Target, ACR from Alphaproteobacteria: MKALLLAAFAISAPLAAQAATCAPDRVTVRGDWGQAAFTVAVADDAAERAQGLMNVPEMPRMTGMLFVYENPQAVSFWMRNTLIPLDMIFAGPDGTVRSIHERAQPLDETPIPGGTDIQYVLELNGGMAERLGIAPGDTLRHPSIGSDETPAADPCE

Starting minibinder: NEDDRPVIPMDLELDLKGKGPDLEDVVIYIAFNVRDRKDGERVLRVLAGLVEDFKGENLQIAEQLQEAYDRLERYLQ

In silico complex, binder last:
């Protein structure tokens, strides 16, 4: 038997239905620990991906950036011109997390290999992945994740 | 002696609402799976950290997180 404990406010709508809703500015991360929704900007072309979060002096705790590649590939990231610590979450074509680089150091231009067969990268404030328990095998959910060739592991409905 | 009292599994769903500095709506969604006492203790630590984070970002959200912490703490007793 499983009990549901809700926040202090009265329930006005089914929480499961709200959590399942996809939106262009929302990525949900789901794992053994539970799930959380982040507000994201999407970087889905080369210029946006190269800019990333450069020169951003602060970012709300539940906000991030989703990097989207047209095809799976080997990726490498860095902290050039990046002023805040970031967690980098590297995911394969179906949105399953393959590896995580935690607390990348501001301004460190040492390349961070994300691995091969990576199609999505989620950047969060440094420390958020450890705090929530985000780990390899978790899934990302976003309208940009998945294709007819490789359906999302956690699809939008 | 070890506290091995069973915990009925539960999901702690947080749909938190507040106002930003320009009165815009701020909505935060987090849900935790609590399958046993060890999970419950872990989630209490997570909630405590989030309370501290949001005290500097949004006090309304921090207060709701503190309330969730207090409720989970009572649930685990």
């Amino acid at each position: 038997m499983k009990a549901l404990l809700l926040a202090a406010f009265a329930i006005s709508a089914p929480l499961a239905a709200q959590a399942a809703t996809c939106a262009p500015d929302r990525v949900t991360v789901r794992g053994d620990w539970g799930q959380a929704a982040f507000t994201v900007a999407v970087a889905d072309d080369a210029a946006e991906r190269a800019q990333g979060l450069m020169n951003v002096p602060e970012m709300p705790r539940m906000t991030g950036m989703l990097f989207v590649y047209e095809n799976p590939q080997a990726v490498s990231f860095w902290m050039r011109n990046t002023l805040i610590p970031l967690d980098m979450i590297f995911a394969g074509p179906d949105g399953t997390v393959r590896s995580i680089h935690e607390r990348a150091q501001p301004l460190d231009e040492t390349p961070i290999p994300g691995g091969t067969d990576i199609q999505y990268v989620l950047e969060l404030n440094g420390g958020m992945a450890e705090r929530l328990g985000i780990a390899p095998g978790d899934t990302l959910r976003h309208p940009s994740i998945g294709s007819d060739e490789t359906p999302a592991a956690d699809p939008c409905e | 002696n070890e506290d091995d009292r069973p915990v009925i599994p539960m999901d702690l769903e947080l749909d938190l609402k507040g106002k930003g500095p320009d009165l815009e709506d701020v909505v935060i969604y987090i849900a935790f799976n609590v399958r046993d006492r060890k999970d419950g203790e872990r989630v209490l630590r997570v909630l405590a950290g989030l309370v501290e984070d949001f005290k500097g970002e949004n006090l309304q959200i921090a207060e709701q997180l503190q309330e969730a912490y207090d409720r989970l703490e009572r649930y685990l007793q």

All structures and binding effects here are computed, not measured.

## Mutant 1

How does M10D + D53E affect the starting binder, the first parent sequence?

Prediction: The modelled interaction gets much weaker, so the parent stays. Binder Met10 originally rests on target Ala3 and Leu5, while binder Asp53 forms salt bridges with target Arg61 and Arg131. The mutant has no reliable pose, but a charge at position 10 may suit those nonpolar neighbours poorly.

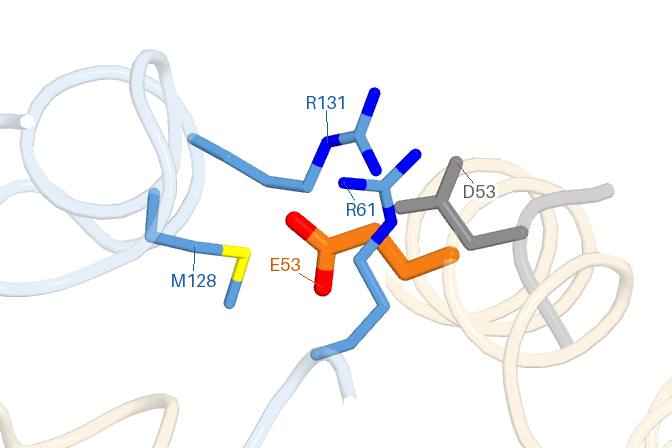
D53E overlaid on the parent pose near target Arg61 and Arg131, with the old side chain gray, the new orange and target residues blue. Each close-up shows one of several predicted models, with close polar atoms joined by dashes; the text goes by what most predictions agree on, which may be fewer bonds.

## Mutant 2

What follows from N33D + E67P?

Prediction: Predicted binding is weaker. Binder residue 33 keeps its backbone hydrogen bond with target Trp33 but loses its packing there and its bond to target Asp32's backbone. Proline may also disturb the binder's second helix.

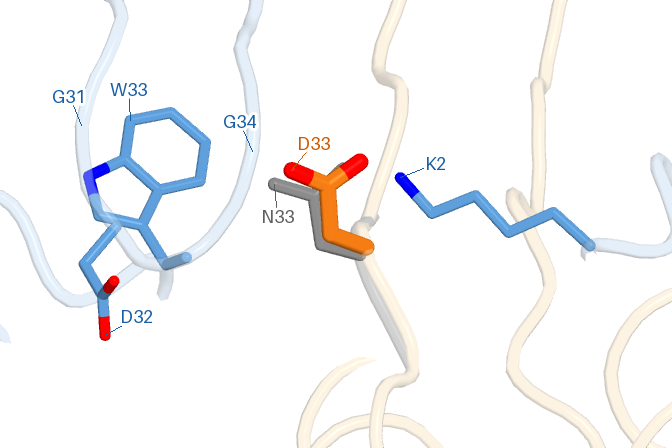
N33D beside target Asp32 and Trp33.

## Mutant 3

Does L12K + L14M help or hurt?

Prediction: It is a predicted loss. The binder adopts a different pose, with its Met14 against target Glu48. Binder Leu12's contact with target Leu5 disappears, perhaps because charged lysine is a poor partner for leucine.

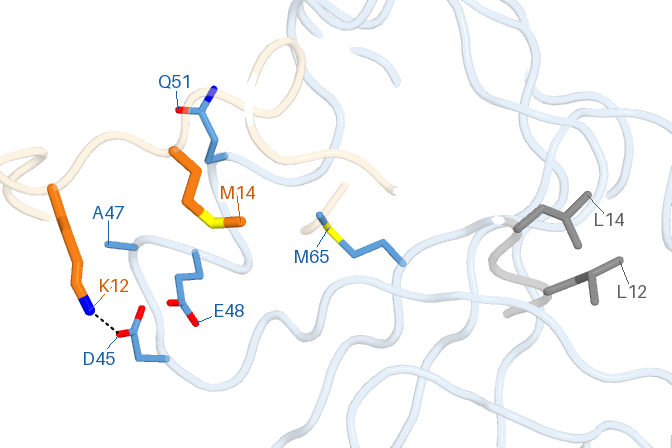
L12K + L14M near target Glu48, with the old binder overlaid on the new pose.

## Mutant 4

How does N33L + D53W fare?

Prediction: The mutant is far less likely to bind, by the model. No dependable pose emerges. Tryptophan cannot reproduce binder Asp53's salt bridges, a plausible cause, though the two changes are not separated.

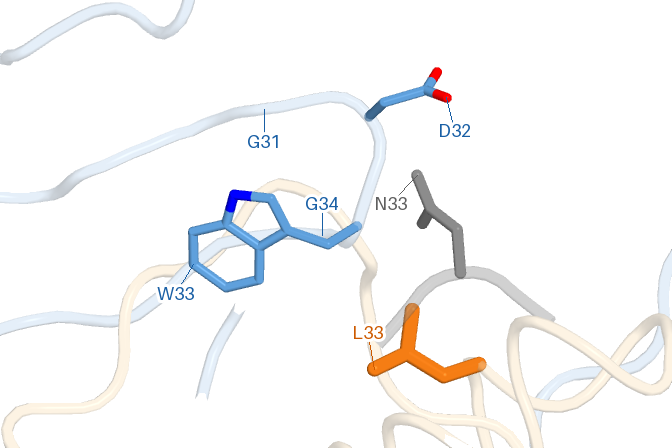
N33L on the parent pose, near target Asp32 and Trp33.

## Mutant 5

What does D11I + G18A do?

Prediction: It is predicted to weaken binding greatly. The pose becomes uncertain. Isoleucine cannot keep binder Asp11's salt bridge with target Lys2, while binder Gly18, which has no stable target contact, might matter for folding.

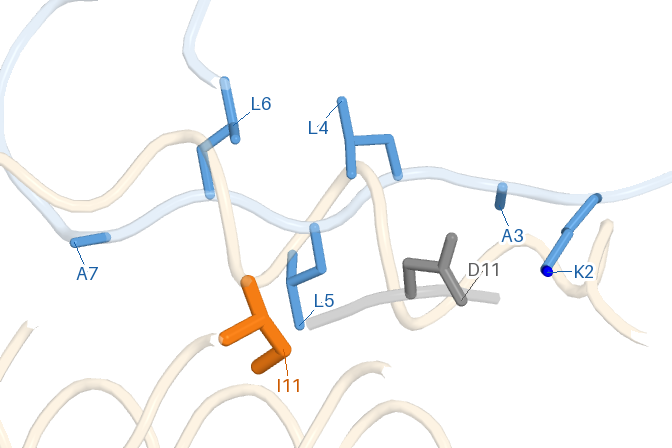
D11I on the parent pose, near target Lys2, Ala3 and Leu5.

## Mutant 6

What happens with D53E + Q64W?

Prediction: The modelled interaction gets weaker. Binder Glu53 retains both salt bridges, but binder residue 64 moves from target Phe9 to Ala8. The pose shifts and the binder's first strand changes partners, so keeping the charge does not ensure the same fit.

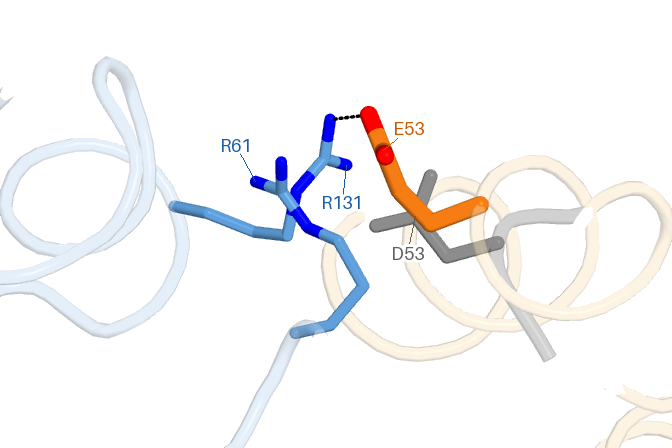
D53E with target Arg61 and Arg131.

## Mutant 7

How does E41R + V46S compare with the parent?

Prediction: It brings a large predicted gain and becomes the parent sequence. Where binder Val46 leaned against target Arg131, Ser46 hydrogen-bonds to that residue's backbone. Binder residue 41 has no lasting contact before or after. As the pose shifts, binder Arg42 meets target Trp33 and the binder's first strand loses contacts. The small hydroxyl side chain may suit this exposed backbone, but neither change is tested alone.

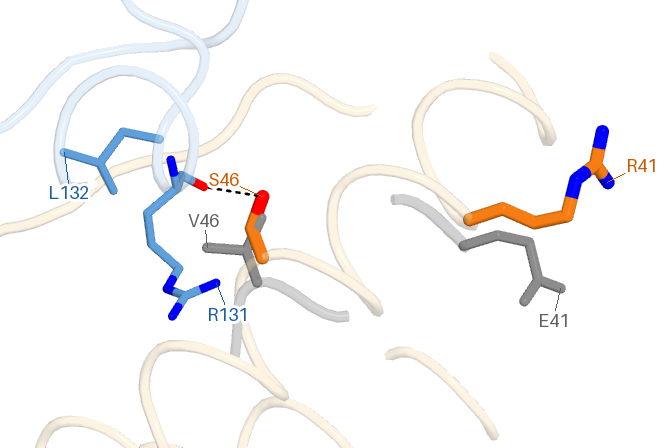
E41R + V46S with target Arg131 and Leu132.

## Mutant 8

What is the effect of D15N + L65I?

Prediction: Predicted binding is about the same, and the parent stays. Neither original residue steadily touches the target, and afterwards binder Asn15 only grazes target Leu15.

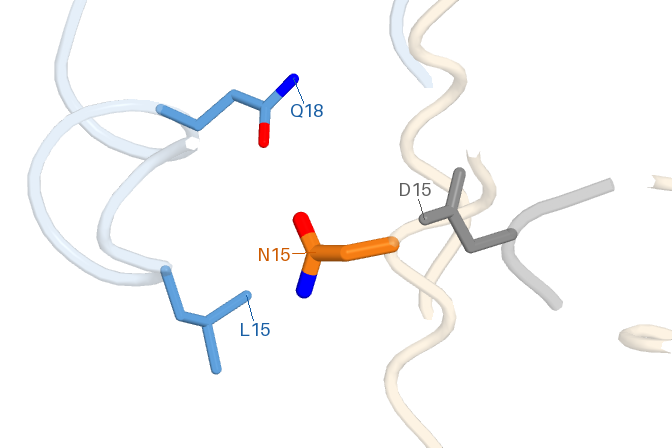
D15N near target Leu15 and Gln18.

## Mutant 9

Does A31T + R42W alter binding?

Prediction: Modelled binding is much weaker. In the parent, binder Ala31 pairs backbones with target Gln35, and binder Arg42 lies against target Trp33. Branched threonine or bulky tryptophan could crowd this region, though no trustworthy pose confirms it.

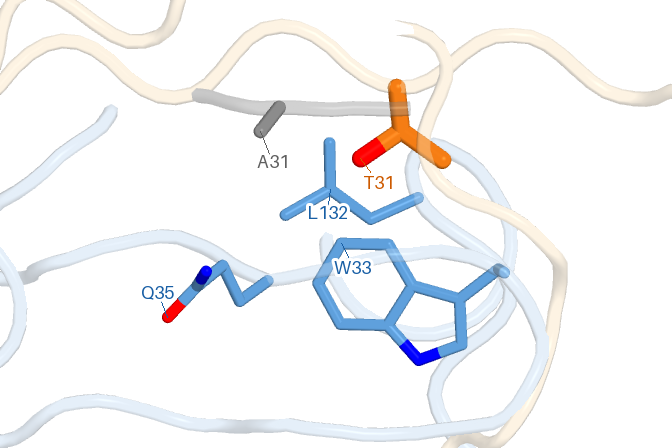
A31T on the parent pose, near target Trp33, Gln35 and Leu132.

## Mutant 10

What comes of A31D + N33Q?

Prediction: A large predicted loss follows. The binder cannot be placed reliably. Both changes lie in its second strand, where added charge or length may upset pairing with target Trp33 and Gln35.

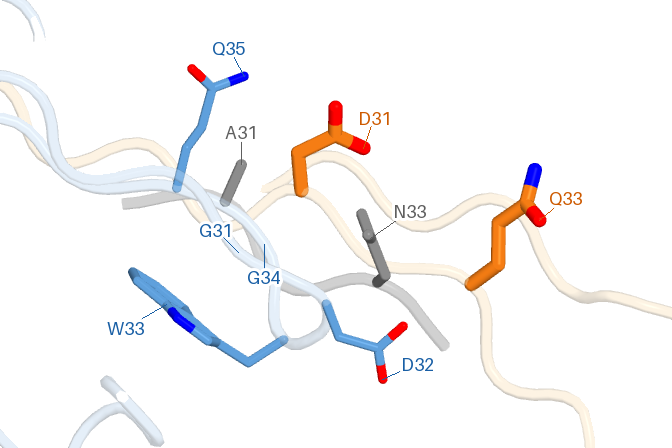
A31D + N33Q on the parent pose, near target Trp33 and Gln35.

## Mutant 11

How does the binder respond to D15N + R35P?

Prediction: The modelled interaction is essentially unchanged, and neither change is kept. In a shifted pose, binder Asn15 brushes target Ala19. The salt bridge from binder Arg35 to target Asp32 vanishes, suggesting that this loop contact is dispensable.

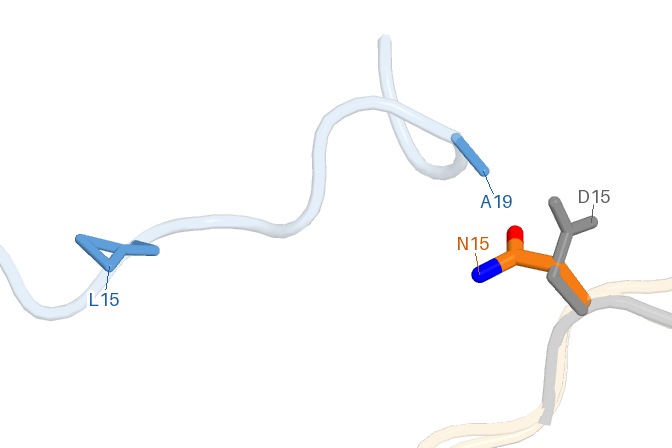
D15N near target Leu15 and Ala19.

## Mutant 12

Where does A31H + L50I lead?

Prediction: By the model, binding is far less likely. No clear pose remains. Histidine may be too large at binder position 31, and isoleucine's branching may spoil binder Leu50's fit against target Arg131.

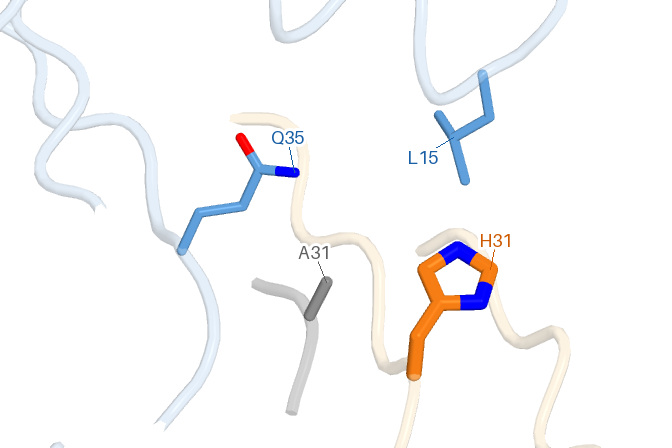
A31H on the parent pose, near target Leu15 and Gln35.

## Mutant 13

What about R42Y + E57V?

Prediction: The pair is predicted to weaken binding sharply. The pose is unresolved. Valine lacks the side-chain oxygens available to binder Glu57 for bonding to target Arg61's backbone, and tyrosine may fit target Trp33 less well than flexible arginine.

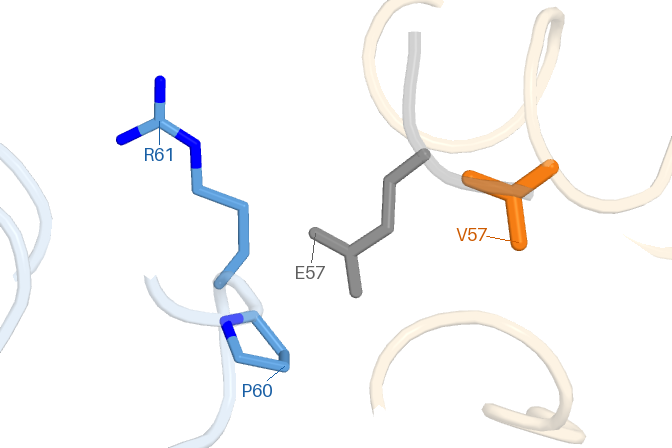
E57V on the parent pose, near target Pro60 and Arg61.

## Mutant 14

How does G18A + V27L perform?

Prediction: Predicted binding is far weaker. The mutant has no convincing pose, yet neither original residue holds the target, so contacts do not explain this. The binder's own fold may be affected.

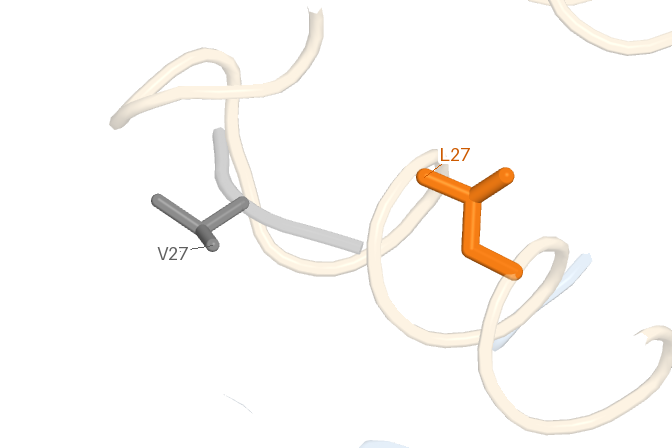
V27L on the parent pose, with no target residue close enough to draw.

## Mutant 15

What results from E13I + D53P?

Prediction: The predicted loss is large. No pose is well supported. Binder Glu13 has no regular partner in the parent, but proline removes the charge that pairs with target Arg131 and probably distorts the binder's first helix.

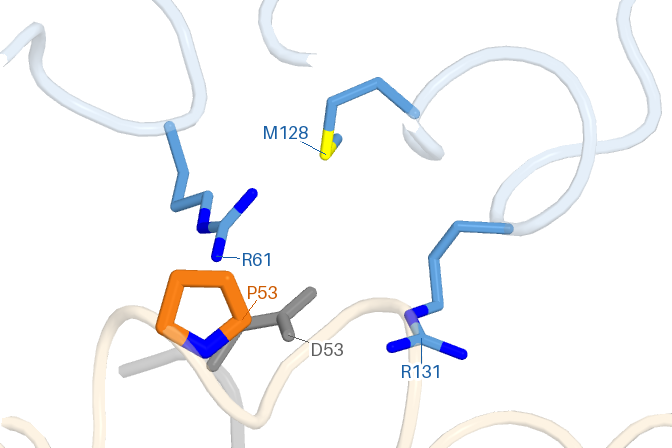
D53P on the parent pose, near target Arg61, Met128 and Arg131.

## Mutant 16

Does D11T + L23G help or hurt?

Prediction: The modelled interaction gets stronger, and this becomes the parent sequence. Neither position steadily contacts the target before or after, and binder Arg35 loses its salt bridge with target Asp32. The contacts leave the gain unexplained.

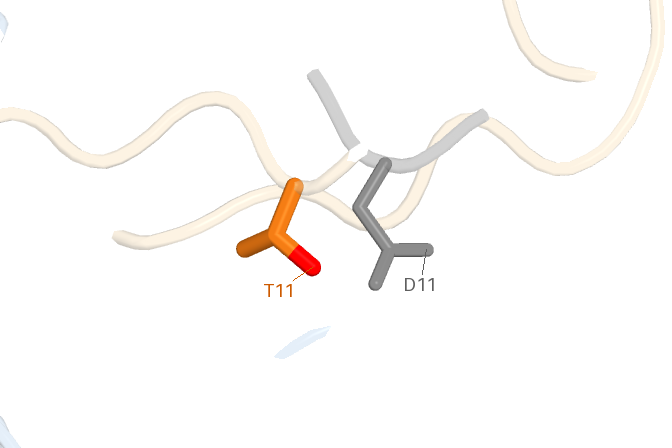
D11T, with no target residue close enough to draw.

## Mutant 17

What does R42N + E57F do?

Prediction: It is predicted to weaken binding. The shorter binder Asn42 loses contact with target Trp33. Binder Phe57 still lies against target Pro60 and Arg61 but loses the hydrogen bond to the latter's backbone. Either loss could contribute.

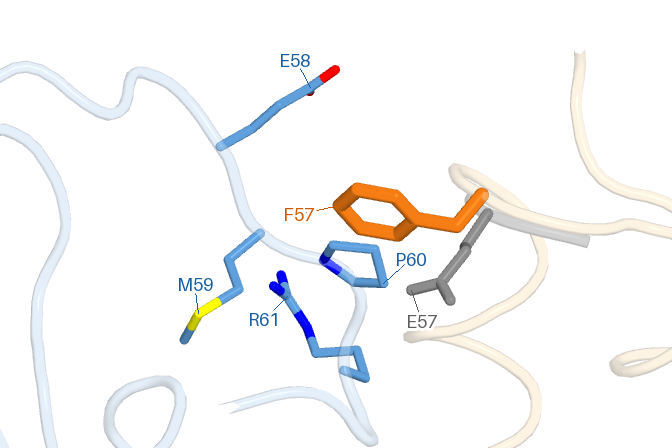
E57F beside target Pro60 and Arg61.

## Mutant 18

How does N33L + R71M fare?

Prediction: Predicted binding holds roughly level, and the parent stays. Binder Leu33 keeps the backbone bond with target Trp33 and nestles against it and target Gly34. In the shifted pose, binder Arg35 takes over bonding to target Asp32's backbone and binder Met71 meets target Ala7, possibly compensating for the lost asparagine.

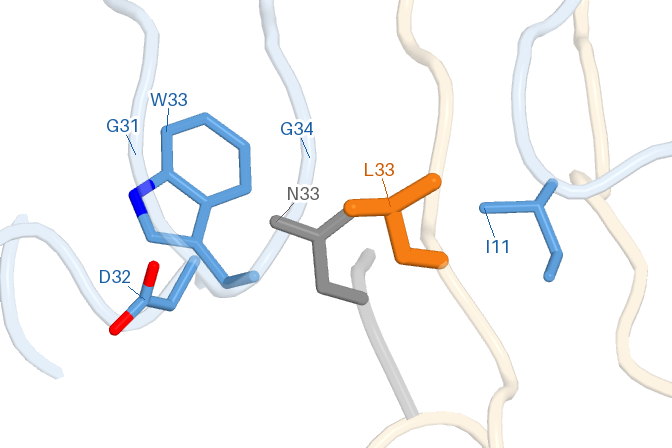
N33L near target Asp32, Trp33 and Gly34.

## What the target wants

The best design is mutant 16, carrying D11T + L23G + E41R + V46S, a large predicted gain over the start: NEDDRPVIPMTLELDLKGKGPDGEDVVIYIAFNVRDRKDGRRVLRSLAGLVEDFKGENLQIAEQLQEAYDRLERYLQ

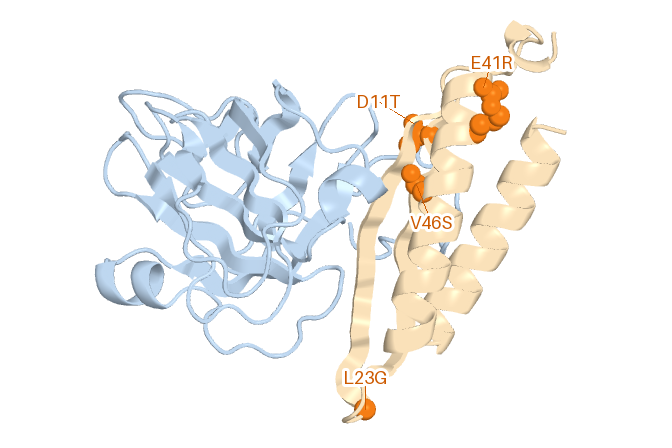
The final complex, target pale blue and binder pale orange, with side chains that differ from the start as orange spheres.

The predictions favor an interface built on the binder's second strand and first helix. Binder Tyr29, Ala31 and Asn33 pair backbones with target Ala37, Gln35 and Trp33, while hydrophobic binder Ile28, Ile30, Phe32 and Phe54 together cover target Met62 and Leu132. Position 31 appears to need a small side chain. Asparagine suits position 33, though leucine is tolerated in one setting.

Along the helix, the predictions favor binder Arg42 against target Trp33, and binder Ser46 (introduced with Arg41) and Leu50 against target Arg131. They also favor acidic binder Asp53 near target Arg61 and Arg131, and binder Glu57 hydrogen-bonding to target Arg61's backbone.

They disfavor larger residues at binder position 31, proline within helices, nonpolar replacements at 53 or 57, replacing Arg42, and G18A. Because every change comes paired with another, each preference remains an inference.